This site on a DUF1367 family protein from Sphingomonadales poses a mixed chemical problem: its helices and loop present hydrophobic side chains right beside acidic ones, which are costly to take out of water. The binder is a nanobody, numbered sequentially rather than by an antibody scheme. All structures and binding effects here, however plausible, are computed rather than measured.

Target sequence: MSKIAPHHFVKTAAGFIPKSNAAREFHAKTRLGATVELKARRPRNHQHHRKLFALLGLVADNNEQFSGPEDVLVAIKAATGHGRWLKLEGATREVFMPESIAFDAMSQDEFEPFYEQAVAAVRRWWLPVGNDELEEAINAFAA

Starting nanobody: DVQLQASGGGSVQAGGSLRLSCVASQNISGFHLMGWYRQVPGSQRERVALIFGSRANYAGSVEGRFTISRDNAKNSIYLQMNNLKPEDSAVYYCRASDGRTYWGQGTQVTVSS

Backbone model:
Amino acid sequence: MSKIAPHHFVKTAAGFIPKSNAAREFHAKTRLGATVELKARRPRNHQHHRKLFALLGLVADNNEQFSGPEDVLVAIKAATGHGRWLKLEGATREVFMPESIAFDAMSQDEFEPFYEQAVAAVRRWWLPVGNDELEEAINAFAA
Amino acid sequence: DVQLQASGGGSVQAGGSLRLSCVASQNISGFHLMGWYRQVPGSQRERVALIFGSRANYAGSVEGRFTISRDNAKNSIYLQMNNLKPEDSAVYYCRASDGRTYWGQGTQVTVSS
Repeated sequence: MSKIAPHHFVKTAAGFIPKSNAAREFHAKTRLGATVELKARRPRNHQHHRKLFALLGLVADNNEQFSGPEDVLVAIKAATGHGRWLKLEGATREVFMPESIAFDAMSQDEFEPFYEQAVAAVRRWWLPVGNDELEEAINAFAA
Repeated sequence: DVQLQASGGGSVQAGGSLRLSCVASQNISGFHLMGWYRQVPGSQRERVALIFGSRANYAGSVEGRFTISRDNAKNSIYLQMNNLKPEDSAVYYCRASDGRTYWGQGTQVTVSS
């Protein structure tokens, strides 16, 4: 597997300033006035991703409606309003178009409400377990 | 309510094996979360192994040595304990959850060097 050190930047009033060693080296190597093309995303929060996917896996393994964790994620997004419904020509009913979400790029303030909604939907519709017991399982399997 | 009866404890020399059993008073096919915990007097009860559906998770101190399993036909949960060490000595409790948590009464495991 090829690995490149991440180019982390911090936003200031003056713009994005290099934070990681790789970003500082890139900045130092780039001349004043040069134009660069950047593809940016928020840094990954691996724990958010692990918690969410532990939840999805627990549901998929314990409710036969779902073929895998991806189906559970779509169901959660539908139940929590993270997407839109489309009426398409030739379809017998509406089609749900789930919103794309980079969960491990979410801040804690963004992730926590989504995650709480996801757990509530799961407990209401697909896995009738106690809240503390489900959280214990999620934390164990996210580790 | 559901009653859990743990058994299979005993005394064993270090390096030995034991198999713990936990029999439920009713059908366990609807229990999603089950597990084994252990407690030494004066300490908090600690998780040893969990099973959720078919997924198992283990405490790091027992990984590779212990195996949790369930047999729904026998209404039972098992903990196979291999390569036992003196630090594994504790009272072992089984647990099951169906939205409410049920505990067994425990079974003593004593590992001597």

Initially, binder F52 lies against target L58, N62, L127, A137 and F141, while binder R55 and R95 form salt bridges with target D61 and E136, respectively. Each candidate mutates the template, meaning the best design so far, and is compared with it.

## Candidate 1

If we introduce R55N/S97F, predicted binding holds steady, and the template stays. In CDR2, N55 trades the salt bridge for hydrogen bonds to target D61 and N62. In CDR3, F97 extends packing from target E133 to D132 and E136. Binder Y37 loses its hydrogen bond to target E136, so gains and losses may cancel.

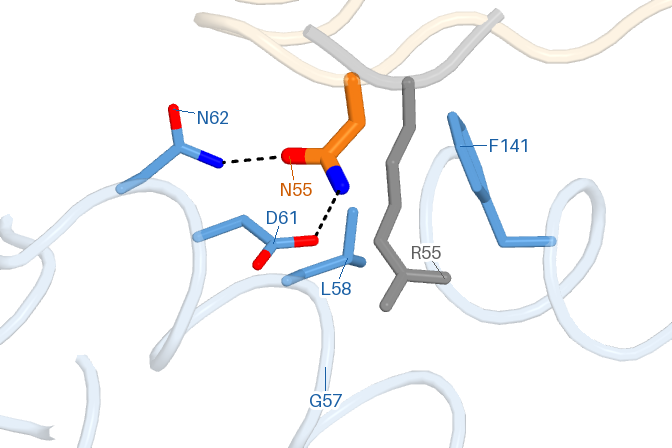
R55N beside target G57, L58, D61, N62 and F141, with the old side chain gray, the new one orange and the target blue. Here and below, any dashes link polar atoms that lie close in one sampled model; a bond that most other predictions lack is treated as absent in the text.

## Candidate 2

Variant L50D/G99S is modelled as a severely compromised binder, with no reliable placement. Both original residues only graze the target. An aspartate near target E136 may be repelled, but its effect cannot be separated from that of losing a flexible CDR3 glycine.

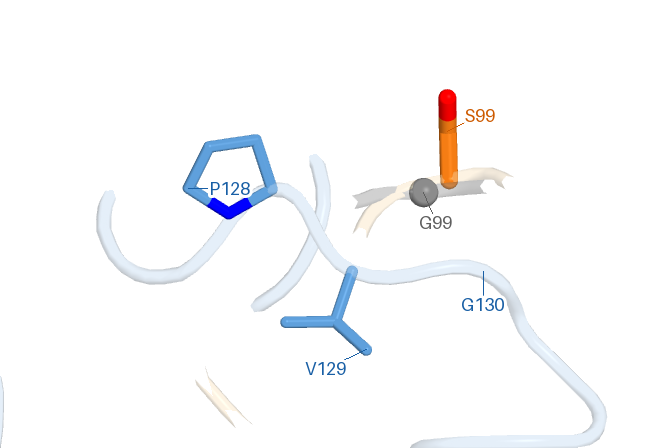
G99S with target P128, V129 and G130.

## Candidate 3

Bottom line on G99Y: predicted binding is unaffected. Tyrosine rests on target P128 and V129, which glycine hardly reaches, and binder D98 gains a backbone hydrogen bond to target G130. The added contact brings no clear benefit, and the mutation is not kept.

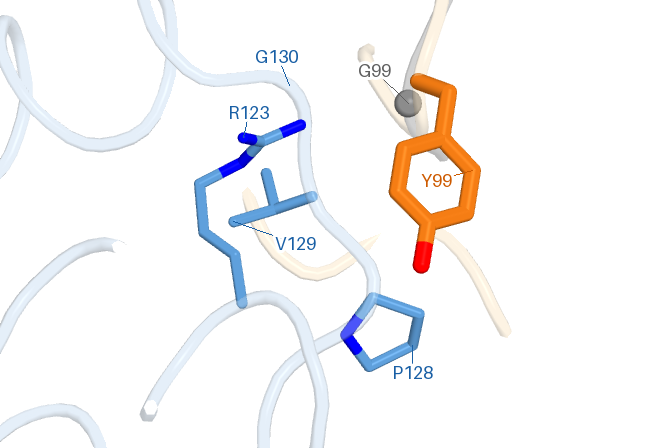
G99Y with target R123, P128, V129 and G130.

## Candidate 4

Note on F52Y/R95T: predicted binding falls sharply, and no dependable pose emerges. The pair adds a hydroxyl to a ring in largely hydrophobic surroundings and removes the arginine that pairs with target E136. Either could be responsible.

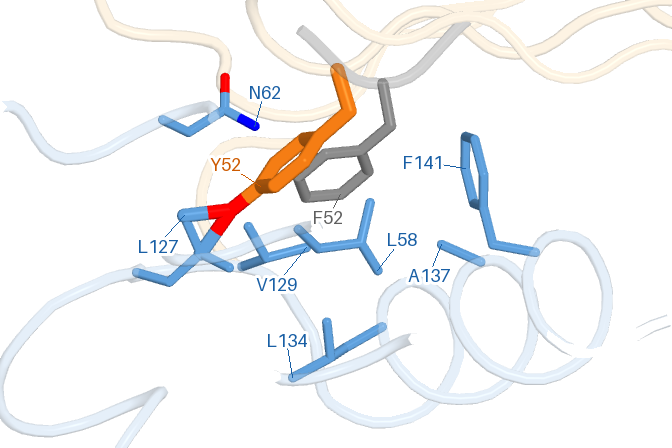
F52Y with target L58, N62, L127, V129, L134, A137 and F141.

## Candidate 5

Against this target, A56L/R95F is predicted to bind better than the template, and replaces it. F95 gives up the salt bridge to target E136 and packs against E133, while L56, like alanine, only brushes target F141. Binder L33 gains contact with target A137, and binder Y37 loses its hydrogen bond. These contacts do not readily explain the gain.

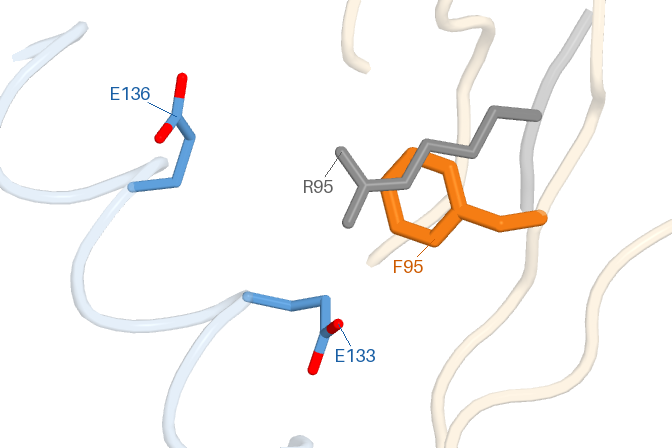
R95F with target E133 and E136.

## Candidate 6

Expected affinity after H32N/G99Y: unchanged. In CDR1, N32 keeps histidine's contact with target L127 and hydrogen-bonds to the backbone of P128. Y99 packs against that proline in place of glycine's backbone bond to it. This looks like an even exchange, and neither mutation is carried forward.

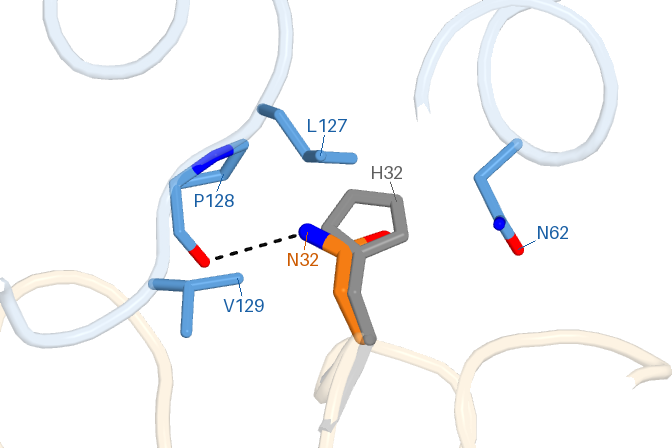
H32N with target N62, L127, P128 and V129.

## Candidate 7

If we introduce G53L/F95R, we can expect tighter binding. Where glycine scarcely meets target N62, L53 packs against N62 and V129. The restored R95 exchanges packing on target E133 for the E136 salt bridge, and binder Y37, S54 and S97 gain hydrogen bonds. Added burial and charge pairing may both contribute. This becomes the template, differing from the start by G53L/A56L.

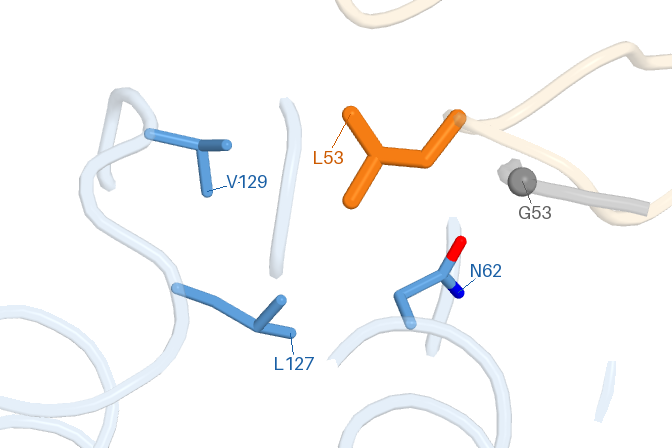
G53L with target N62, L127 and V129.

## Candidate 8

Variant H32D/S97K is computed to be a much weaker binder. D32 loses histidine's hydrogen bond to target E133 and puts a negative charge beside it. K97 also gives up a hydrogen bond to E133 and pairs with target E136, while binder R47 loses its own bridge there. Repulsion and competition for E136 are both plausible causes.

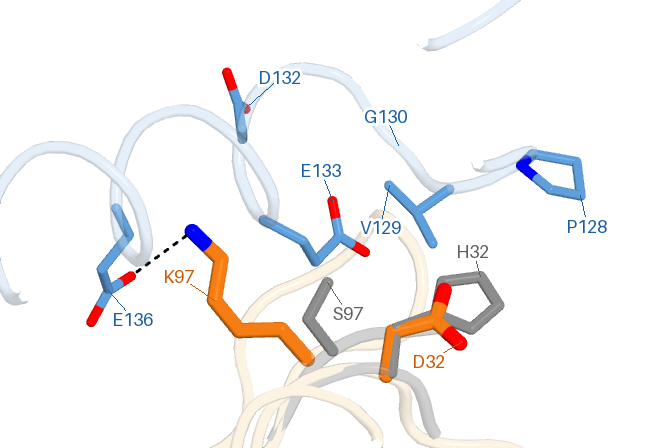
H32D/S97K with target P128, V129, G130, D132, E133 and E136.

## Candidate 9

Bottom line on L56A/T101D: far poorer predicted binding. Position 56 still only skims target F141, and position 101 has no stable target contact before or after, so direct contacts explain little. Binder R95 stops packing against target E136, and extra negative charge may be unwelcome near this acidic surface.

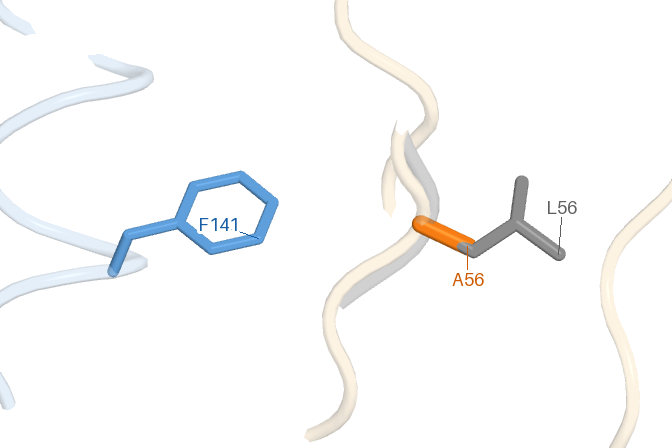
L56A with target F141.

## Candidate 10

Note on F52Y/L53I: expected binding drops steeply, leaving no trustworthy pose. In the template, F52 sits among target L58, V129, L134 and A137, with L53 alongside on target N62 and V129. A hydroxyl on one or a branch nearer the backbone on the other could upset this fit.

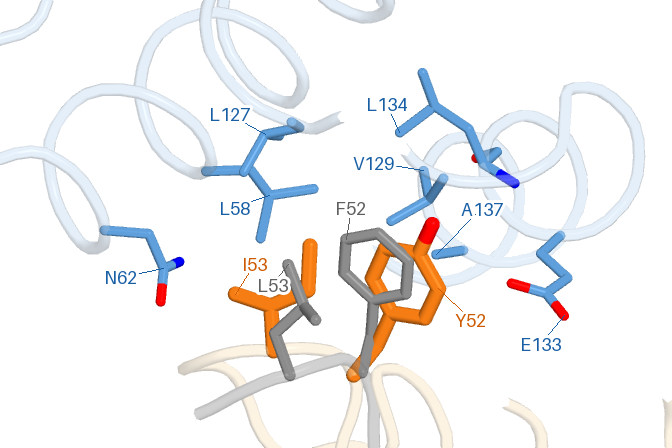
F52Y/L53I with target L58, N62, L127, V129, E133, L134 and A137.

## Candidate 11

Against this target, F52I/S97K is predicted to bind far worse than the template, and cannot be placed with confidence. Isoleucine may not fill the space the ring occupies, and lysine replaces a serine that hydrogen-bonds to target E133. Both candidates with S97K fare badly, but neither isolates it.

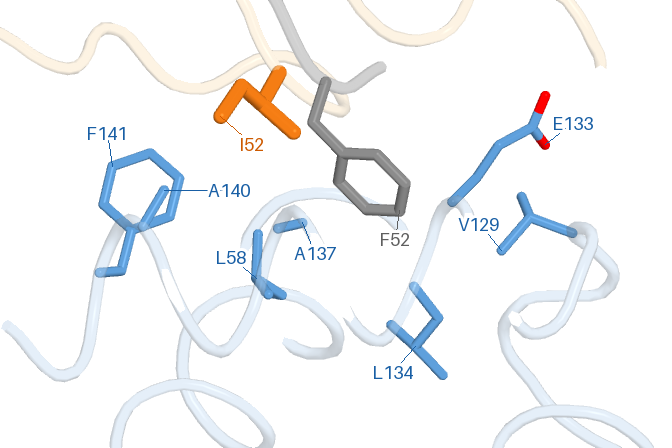
F52I with target L58, V129, E133, L134, A137, A140 and F141.

## Candidate 12

Modelled affinity after F52Y/S54Y: greatly reduced. Y52 stays on the hydrophobic patch, losing target V129 and picking up E133 and F141. Y54 hardly reaches target N62, to which serine hydrogen-bonds through both backbone and side chain. The larger residues seem a poor substitute for that polar fit.

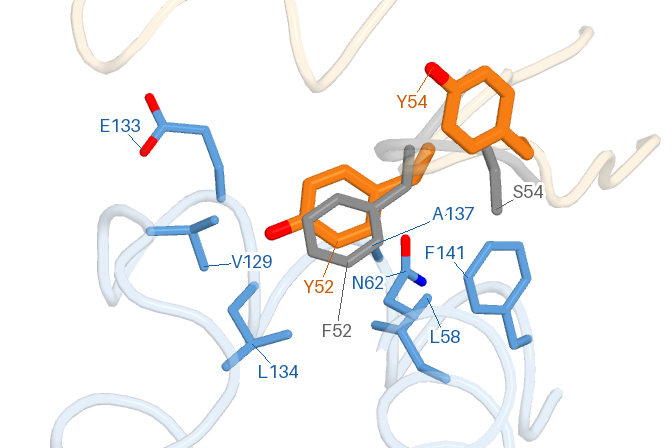
F52Y/S54Y with target L58, N62, V129, E133, L134, A137 and F141.

## Candidate 13

If we introduce H32R/L56S, the prediction is looser binding. R32 keeps contact with target V129 but, despite its positive charge, loses histidine's packing and hydrogen bond with E133. S56, like leucine, makes only glancing contact with target F141. The lost E133 contact is the most visible change, though either mutation could matter.

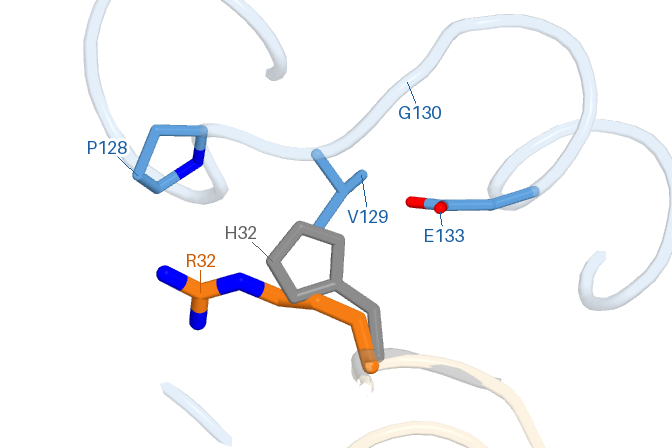
H32R with target P128, V129, G130 and E133.

## Candidate 14

Variant H32K is predicted to bind about as well as the template, which stays. Lysine also keeps target V129 and loses E133, but adds a hydrogen bond to the backbone of P128. Histidine's bond therefore appears replaceable, and the previous loss may reflect arginine's lack of a substitute bond, or L56S.

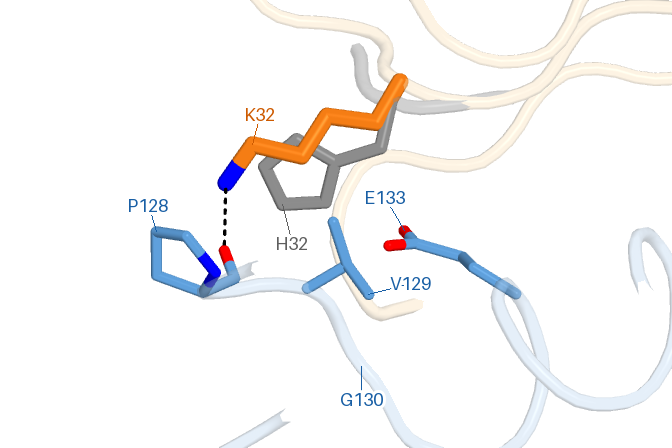
H32K with target P128, V129, G130 and E133.

## Candidate 15

Bottom line on F52V/R55K: much poorer computed binding, with no credible pose. Valine probably leaves the hydrophobic patch underfilled. Lysine keeps the charge but may not reproduce the way arginine pairs with target D61 while lying against L58 and F141.

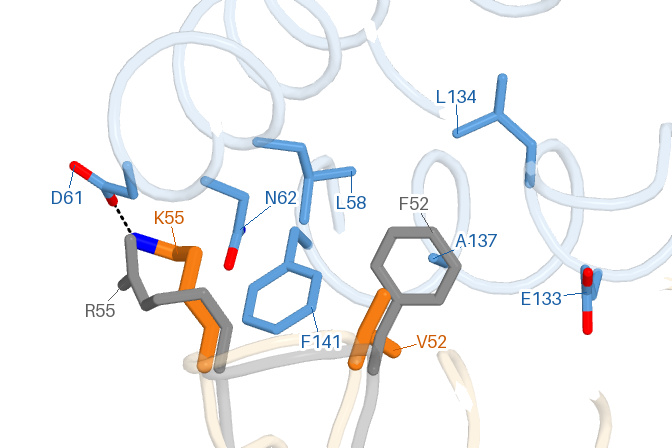
F52V/R55K with target L58, D61, N62, E133, L134, A137 and F141.

## Candidate 16

Note on F52Y/G99A: predicted binding goes down a long way. Y52 again loses target V129, while A99 forfeits glycine's backbone hydrogen bond to target E133. Binder H32 also lets go of E133. F52Y does badly with every partner tried, which suggests the hydroxyl is a liability, although it is never tested alone.

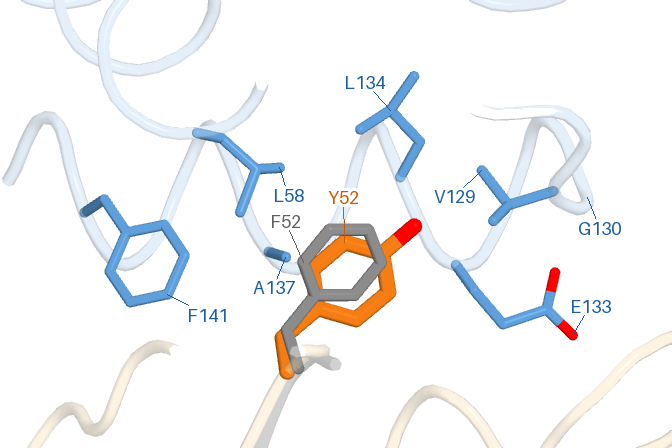
F52Y with target L58, V129, G130, E133, L134, A137 and F141.

## Candidate 17

Against this target, G99Y is predicted to bind better than the template, and is kept. Tyrosine preserves the backbone hydrogen bond to target E133, packs against V129 and G130, and hydrogen-bonds to the backbone of P128. This apparently outweighs binder S97 losing its hydrogen bond and binder D98 approaching the like-charged target E133. The same mutation is neutral in candidate 3, so its value seems to depend on G53L/A56L, perhaps through how the nanobody sits against the loop.

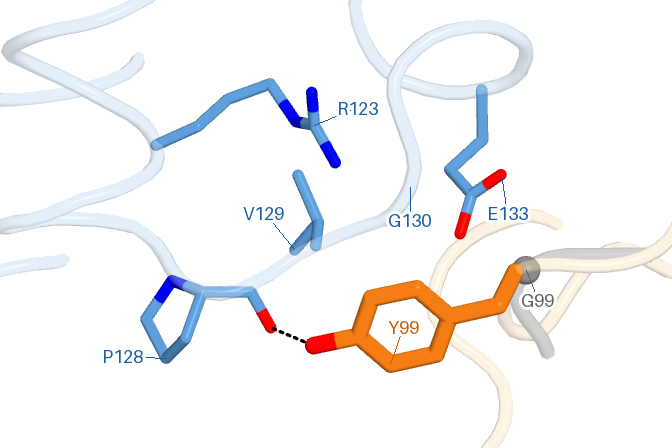
G99Y with target R123, P128, V129, G130 and E133.

## What this target wants

The best design overall carries G53L/A56L/G99Y. It is predicted to bind far better than the start, with a confidently modelled interface.

Final sequence: DVQLQASGGGSVQAGGSLRLSCVASQNISGFHLMGWYRQVPGSQRERVALIFLSRLNYAGSVEGRFTISRDNAKNSIYLQMNNLKPEDSAVYYCRASDYRTYWGQGTQVTVSS

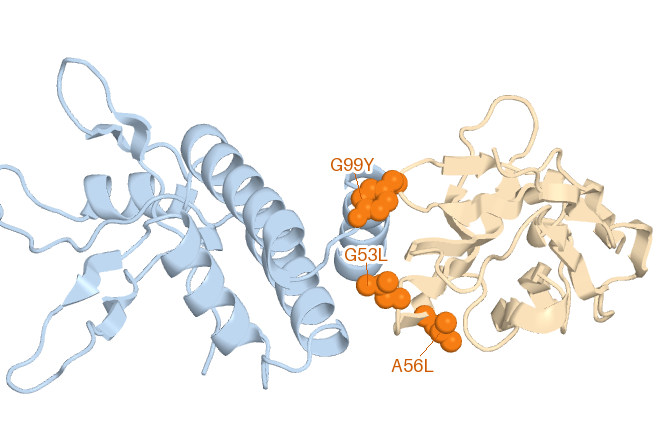
The final complex, with the target pale blue, the binder pale orange and the side chains of G53L/A56L/G99Y as orange spheres.

The predictions favor a hydrophobic center in CDR2: phenylalanine at 52 against target L58, V129, L134 and A137, with leucine beside it at 53. Leucine at 56 accompanies the better designs, though its contacts do not show why. In that setting, tyrosine at 99 suits the target loop from P128 to G130.

Around this center, they favor polar and basic partners: binder S54 for target N62, binder R55 for target D61, and binder Y37, R47 and R95 for target E136. Individual salt bridges appear negotiable, since candidates with N55 or F95 hold up, and binder position 32 accepts lysine as well as histidine.

The predictions argue against tyrosine or smaller aliphatic residues at 52, bulk at 54, lysine at 97, and new aspartates at 32, 50 or 101. All of these cautions come from paired mutations, and the best supported is to keep F52.